The target is an acetyltransferase (GNAT) domain-containing protein from Proteiniborus ethanoligenes. Its binding site takes in the N-terminal strand, a neighbouring helix and the C-terminal tail.

Target sequence: MLIARKAKDAKDNNEMLNILKQNYIDCNIENSSLSYIIEEDNNIIGGCNFYFIKDNAVINFLVIDKNKTGEKIGDGLLRAVLNYCLINGIKNAYFLGNNQYFIKKGFREEREFNKDVFEKTDKKSDTVLVCNIEKFLSKKCCP

The binder starts as this 63-residue miniprotein: NFDYKNVTPESAHEFLKRKLGLTDPNIDKLILGVEGIVVTYGILDKRKQELHQHKVRLTDLPQ

Backbone model:
Amino acid sequence: MLIARKAKDAKDNNEMLNILKQNYIDCNIENSSLSYIIEEDNNIIGGCNFYFIKDNAVINFLVIDKNKTGEKIGDGLLRAVLNYCLINGIKNAYFLGNNQYFIKKGFREEREFNKDVFEKTDKKSDTVLVCNIEKFLSKKCCP
Amino acid sequence: NFDYKNVTPESAHEFLKRKLGLTDPNIDKLILGVEGIVVTYGILDKRKQELHQHKVRLTDLPQ
């Protein structure tokens, strides 16, 4: 039974962070951020952390258990997050960095400075990826 | 009888499992969101490595 849902408590967040550590990523979850997790038979196998700036979302990370990456589970988690963003009036999702997964999924390099996104983030990146959420979700099939 | 007033990801998954009648071991159902009686779900085809997204009101499915 595969379910993508909002993280409910510290246990959900800790299990997501353990998956990050398996991928050699050490990251703190900020109190102002939101998380979605994905479960298989009540076992957390992935998660996505993000936050809102006005009508924009910034994705901090999206991770799947390394033993599950070949099953399009990450695509499902991304779609769940973007659907949640859309329901909350978010128009664009950003990722600050060069990431081939998001590029493959149709995020494009943003060439224009977005003052709102850059002023609220400590991270400075040469590459900024962006996705129009409504346009992304209007596609009925993922690649 | 299904409880349309308290739809959860778990109850939606069980409801869709019964109503869709999918028995192919290469097809998985993935709950992506629940908003009242509206469920967003994915059909994962493991052979083709494809995920097809659907949105449905549970009351619109056949009895």
């Amino acid at each position: 039974m595969l379910i993508a849902r909002k993280a409910k408590d510290a246990k959900d967040n800790n299990e997501m962070l353990n998956i990050l550590k398996q991928n050699y990523i050490d990251c703190n979850i900020e109190n102002s951020s939101l998380s979605y997790i994905i479960e298989e038979d009540n076992n957390i196998i992935g998660g996505c952390n993000f936050y809102f700036i006005k009508d924009n979302a910034v994705i901090n990370f999206l991770v799947i258990d390394k033993n599950k990456t070949g099953e399009k589970i990450g695509d499902g988690l991304l779609r769940a997050v973007l659907n949640y963003c859309l329901i909350n009036g978010i128009k664009n999702a950003y990722f600050l960095g060069n990431n081939q997964y998001f590029i493959k999924k149709g995020f494009r390099e943003e060439r224009e400075f977005n003052k709102d996104v850059f002023e609220k983030t400590d991270k400075k990146s040469d590459t900024v990826l962006v996705c129009n959420i409504e346009k992304f979700l209007s596609k009925k099939c993922c690649p | 009888n299904f409880d349309y007033k308290n739809v959860t990801p778990e109850s939606a998954h069980e409801f869709l499992k019964r109503k869709l009648g999918l028995t192919d071991p290469n097809i998985d159902k993935l709950i992506l969101g629940v908003e009242g009686i509206v469920v967003t779900y994915g059909i994962l085809d493991k052979r083709k490595q494809e995920l097809h997204q659907h949105k449905v009101r549970l009351t619109d499915l056949p009895q």

All structures and binding effects here are computed; none has been measured. Each candidate carries mutations in the binder and is compared with the template, the best design so far.

## Candidate 1

Problem: Is the His13Phe variant a poorer binder than the template?

Solution: Yes, it is predicted to be poorer. His13, in the binder's first helix, rests against target Met1. Phenylalanine keeps a ring but loses the polar nitrogens. The variant cannot be placed reliably on the target, so the cause is unclear.

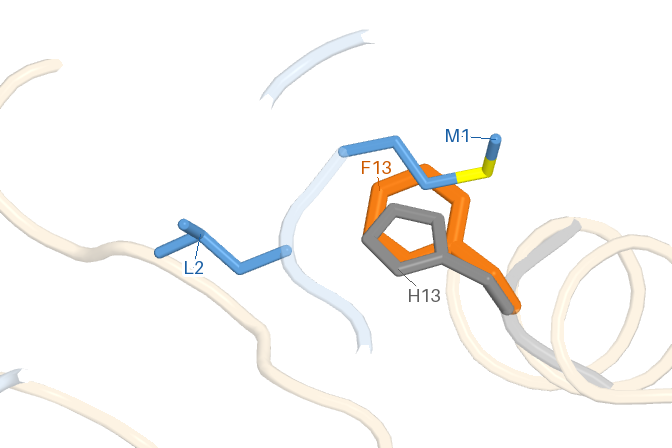
His13Phe, laid onto the template's pose near target Met1 and Leu2, with the old side chain gray, the new one orange and target residues blue. Each close-up shows one of several predicted models, with close polar atoms joined by dashes; a bond that most other predictions lack is treated as absent in the text.

## Candidate 2

Problem: What is the net effect on binding of Leu30Ile+Lys55Gln?

Solution: A large predicted gain, making this the template. Leu30, in the binder's first strand, touches target Leu2, Ile3, Ile38 and Gly76, whereas isoleucine reaches only Leu2. Lys55, in the third strand, grazes target Asn83, and glutamine makes no lasting contact. These thinner contacts do not explain the gain, and neither mutation can be credited alone.

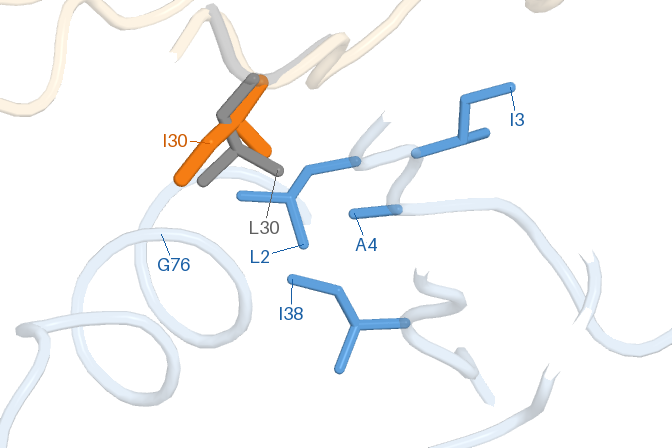
Leu30Ile beside target Leu2, Ile3, Ile38 and Gly76.

## Candidate 3

Problem: True or false: Lys29Leu+Ile30Leu would outperform the template.

Solution: True, by prediction, and both mutations are carried forward. Binder position 29 only brushes target Leu2 with either side chain. The restored Leu30 regains target Ile3, Ile38 and Gly76. Leucine branches farther from the backbone than isoleucine and may fit this hydrophobic patch better, though Lys29Leu could also contribute.

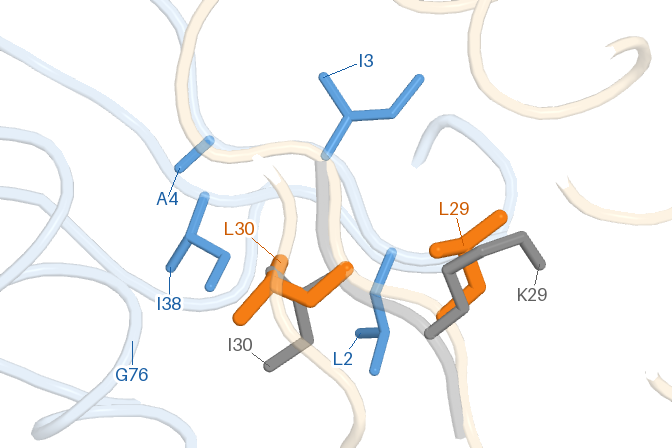
Ile30Leu and Lys29Leu near target Leu2, Ile3, Ile38 and Gly76.

## Candidate 4

Problem: Characterise the binding outcome of Pro9Tyr.

Solution: Predicted binding is severely impaired. Pro9, in the first helix, lies against target Ile3. Tyrosine touches both Ile3 and target Arg5, but the binder shifts: its Ile31 loses target Ile3, and its Glu10 leaves the like-charged target Glu39. The larger ring probably displaces the binder from a snug fit.

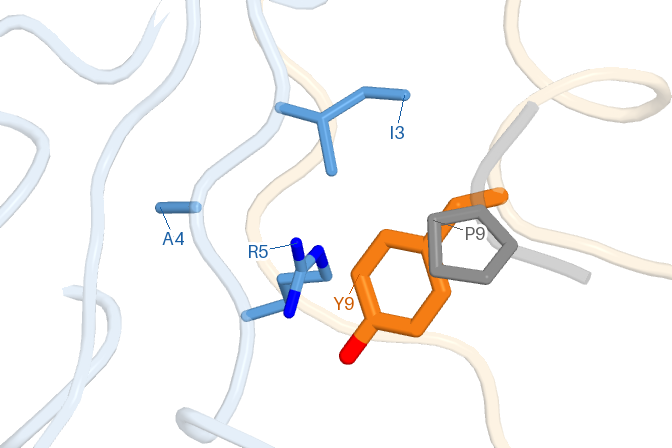
Pro9Tyr beside target Ile3, Ala4 and Arg5.

## Candidate 5

Problem: Which direction does affinity move with Leu30Ile+Leu51Met?

Solution: Downward, in the model. Ile30 again keeps only target Leu2. In the third strand, Leu51 touches target Asp75, while the flexible methionine also reaches Gly76 and Arg79 and forms a backbone hydrogen bond with target Cys142. The loss may come from position 30, but the mutations are not tested separately.

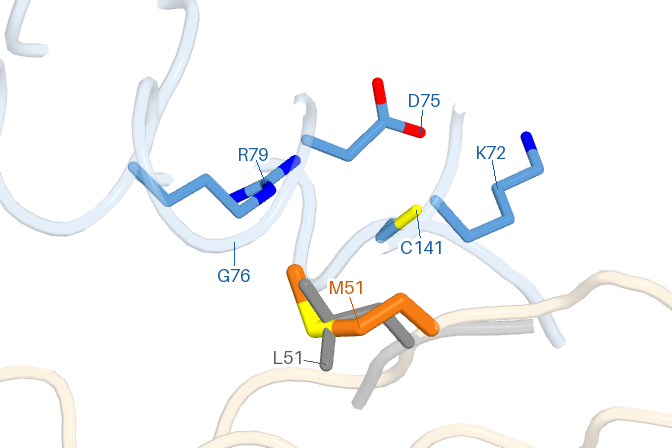
Leu51Met near target Asp75, Gly76 and Arg79.

## Candidate 6

Problem: Is Leu32Glu+His52Lys tolerated without loss of affinity?

Solution: No, much of the predicted affinity is lost. Leu32, in the first strand, covers target Gly76 and Ala80; glutamate keeps only Ala80. Lys52 gives up the histidine's contact with target Cys141, and binder Gln53 loses its backbone hydrogen bond to target Lys140. A charge against a nonpolar helix face and a loosened hold on the tail could each be costly.

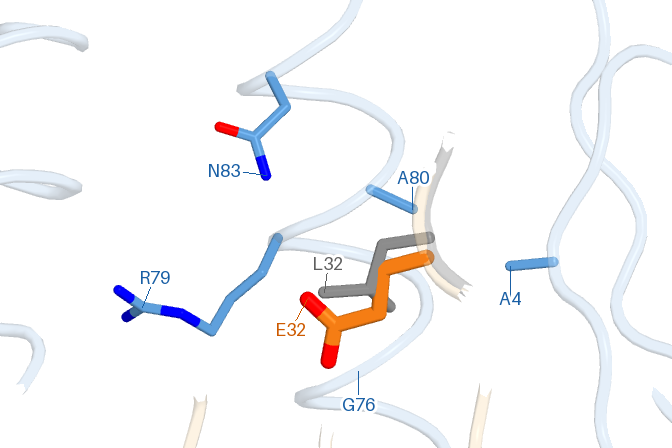
Leu32Glu near target Gly76, Arg79 and Ala80.

## Candidate 7

Problem: Is the His13Thr+Glu35Leu variant a poorer binder than the template?

Solution: Yes, far poorer by prediction. In the template, His13 meets target Met1, and Glu35, in the first strand, lies against target Ile87. Leucine might seem a natural partner for isoleucine, but no dependable complex emerges, so neither mutation can be singled out.

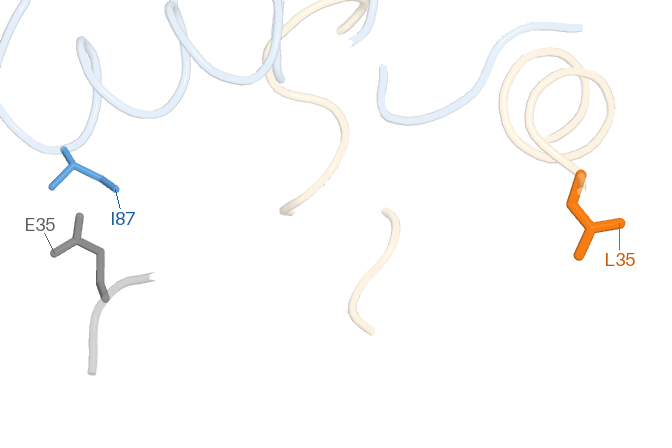
Glu35Leu, laid onto the template's pose beside target Ile87.

## Candidate 8

Problem: What is the net effect on binding of Leu32Arg+Glu50Ala?

Solution: A large computed loss. Arginine puts a long, charged side chain where Leu32 meets target Gly76 and Ala80. Alanine shortens third-strand Glu50, which touches target Cys142. The variant's placement is uncertain, but the result fits the idea that position 32 suits neither charge.

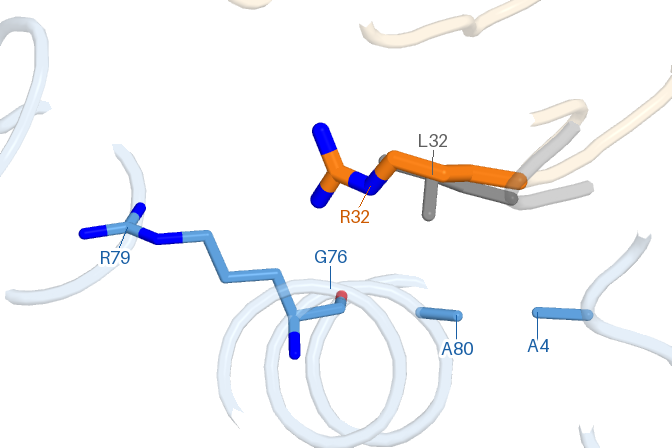
Leu32Arg near target Gly76, Arg79 and Ala80.

## Candidate 9

Problem: True or false: Glu50Lys+Leu51Ile would outperform the template.

Solution: False, it is expected to underperform. Binder position 50 reverses its charge and trades target Cys142 for Cys141, while position 51 trades target Asp75 for Arg79. The new side chains may sit less well between the target's helix and tail, though their separate effects are unknown.

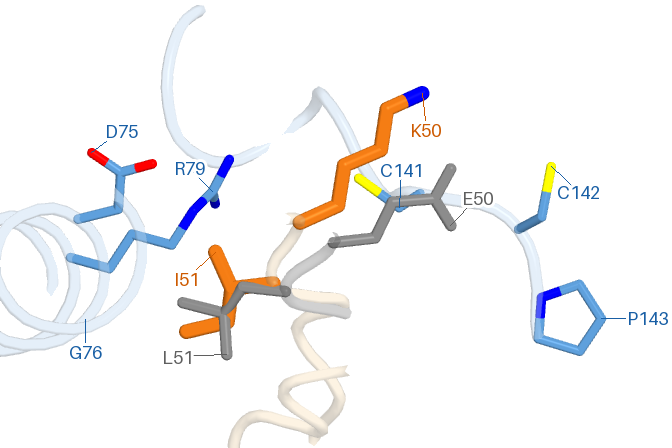
Leu51Ile and Glu50Lys near target Asp75, Arg79, Cys141 and Cys142.

## Candidate 10

Problem: Characterise the binding outcome of Leu30Glu+Leu32Trp.

Solution: Modelled binding is greatly impaired, and the binder docks differently. Glu30 abandons the patch around target Leu2 for a salt bridge with target Arg79 and a hydrogen bond to Asn83. Trp32 touches target Gly76 and Arg79 but not Ala80. The new polar bonds apparently cannot replace the leucines' hydrophobic fit.

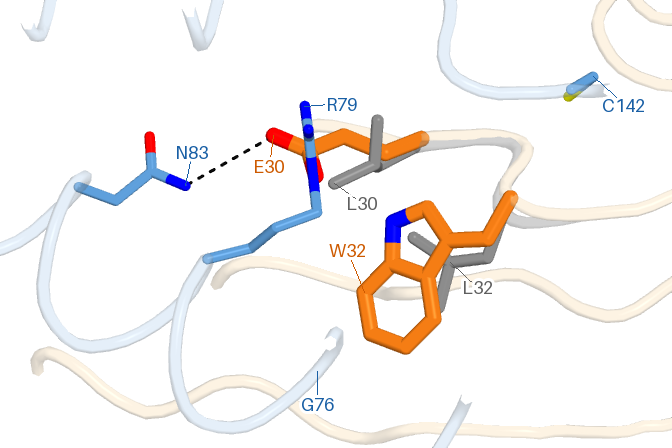
Leu32Trp and Leu30Glu near target Gly76, Arg79 and Asn83, with the old binder laid onto the new pose.

## Candidate 11

Problem: Which direction does affinity move with Gln53Glu?

Solution: Predicted affinity moves upward, and this becomes the template. Gln53, in the third strand, hydrogen-bonds to target Arg79 and pairs its backbone with target Lys140. Glutamate keeps that pairing, forms salt bridges with both residues and adds a hydrogen bond to target Asn83. Its shape is almost unchanged, so the gain probably comes from placing a negative charge between positive partners.

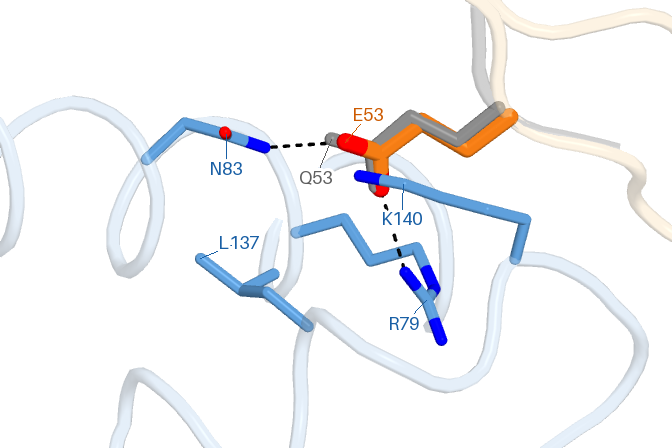
Gln53Glu among target Arg79, Asn83 and Lys140.

## Candidate 12

Problem: Is His13Asn tolerated without loss of affinity?

Solution: No, computed affinity falls sharply. Asparagine keeps the contact with target Met1 and adds a hydrogen bond to the backbone of target Leu2, while binder Glu14 now touches Met1 too. The contacts do not account for the drop, a reminder that an extra hydrogen bond need not help.

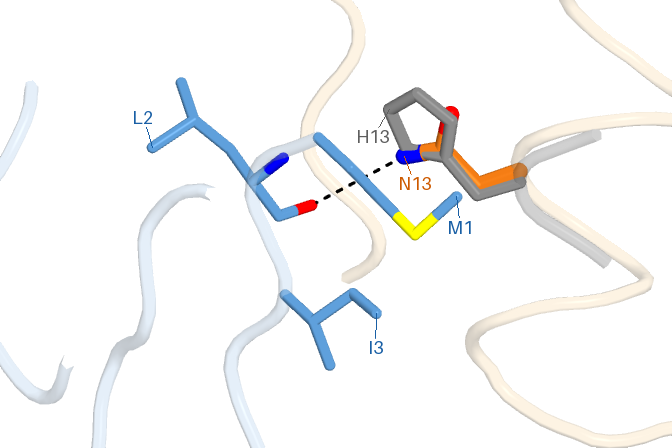
His13Asn beside target Met1, Leu2 and Ile3.

## Candidate 13

Problem: Is the Glu50Asp variant a poorer binder than the template?

Solution: Yes, the prediction is poorer binding. Glu50 rests against target Cys142, whereas aspartate only skims Cys142 and target Lys72. The charge is the same, so side-chain reach probably matters here.

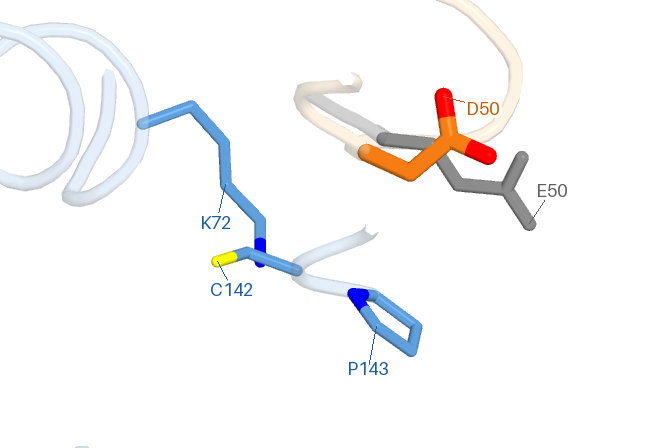
Glu50Asp near target Lys72, Cys142 and Pro143.

## Candidate 14

Problem: What is the net effect on binding of Leu51Tyr?

Solution: A large predicted loss. Leu51 touches target Asp75 and hydrogen-bonds through its backbone to target Cys142. With tyrosine, the model finds no convincing arrangement. The rigid ring may be too bulky for the space between the target's helix and tail.

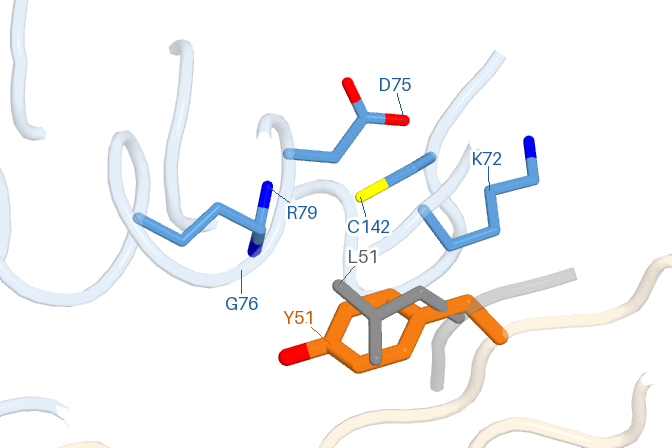
Leu51Tyr near target Asp75, Arg79 and Cys142.

## Candidate 15

Problem: True or false: Glu10Asp would outperform the template.

Solution: False, it is predicted to fall far short. Glu10, in the first helix, lies against target Met1 and Ile3, close to the like-charged target Glu39. The shorter aspartate loses that packing but stays near Glu39, so it probably keeps the repulsion without the compensation.

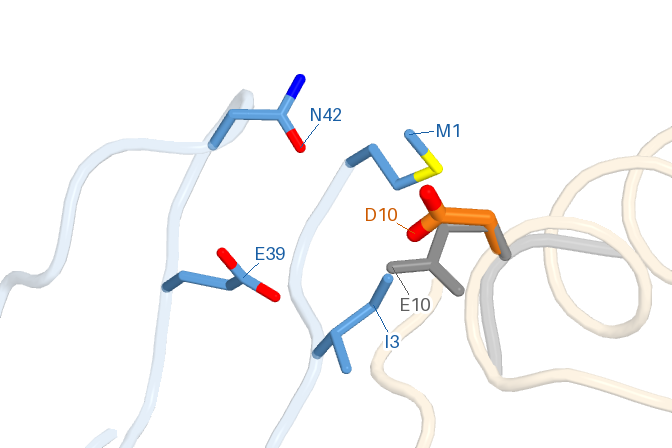
Glu10Asp near target Met1, Ile3 and Glu39.

## Candidate 16

Problem: Characterise the binding outcome of Leu29Lys+Glu53Asp.

Solution: Expected binding is heavily impaired. Lysine returns to a position that only grazes target Leu2, and aspartate shortens the side chain that links target Arg79, Asn83 and Lys140. Aspartate may not span those partners, but with paired mutations and no trustworthy pose, this remains a guess.

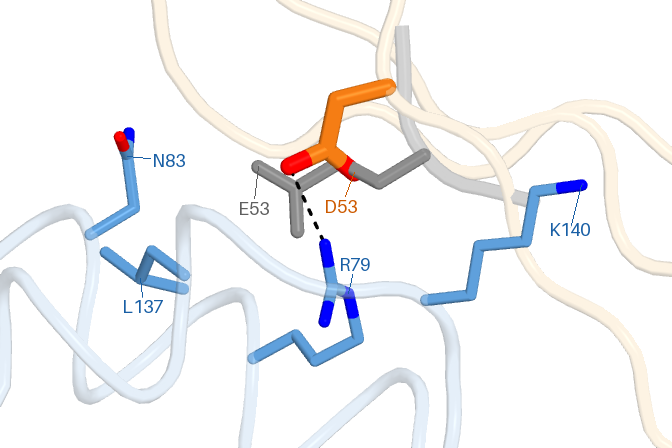
Glu53Asp near target Arg79, Asn83 and Lys140.

## Candidate 17

Problem: Which direction does affinity move with His13Val+Glu35Asn?

Solution: Downward, by prediction. Val13 keeps target Met1 and adds Ile3, but binder Glu10 loses its contact with Met1. The shorter Asn35 no longer holds target Ile87. Either loss could outweigh the valine's added contact.

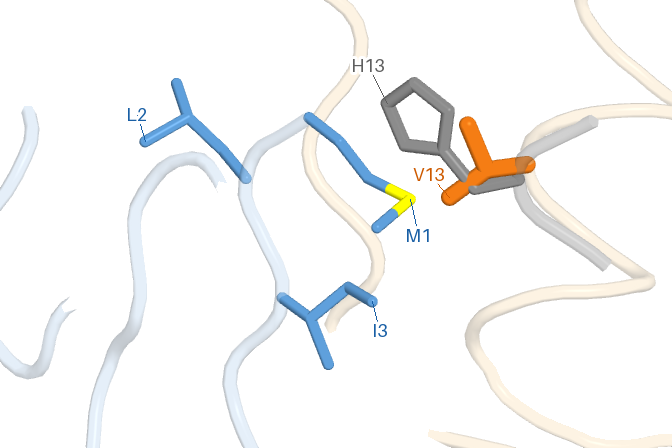
His13Val beside target Met1, Leu2 and Ile3.

## What the target wants

The best design is candidate 11, which carries Lys29Leu+Gln53Glu+Lys55Gln relative to the start. It is predicted to bind far better than the starting design, with a confidently modelled interface.

Final sequence: NFDYKNVTPESAHEFLKRKLGLTDPNIDLLILGVEGIVVTYGILDKRKQELHEHQVRLTDLPQ

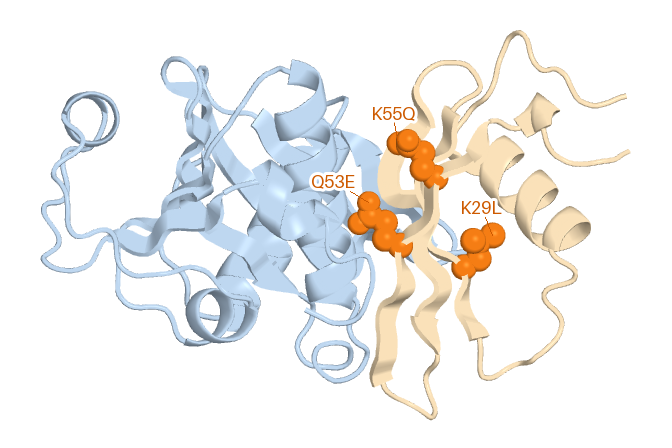
The final complex, with the target pale blue, the binder pale orange and the side chains that differ from the start as orange spheres.

The predictions favor a hydrophobic first strand. Binder Ile31 pairs its backbone with target Leu2 and Ala4, flanked by Leu30 against target Leu2, Ile38 and Gly76, and Leu32 against target Gly76 and Ala80. Binder Glu35 extends the interface to target Ile87. Leu29 and Gln55 are retained, though neither is tested alone.

Along the third strand, they favor glutamate's reach at position 50, leucine at 51 and histidine at 52, all beside the target's tail. Position 53 does best with a glutamate bridging target Arg79 and Lys140. In the first helix, they favor compact Pro9, full-length Glu10 and His13 around target Met1 and Ile3; every candidate replacing that histidine fares worse.

The predictions argue against large rings at positions 9 and 51 and against shortening the interface glutamates to aspartate. Charges at 30 or 32 also look best avoided, although they appear only alongside other mutations.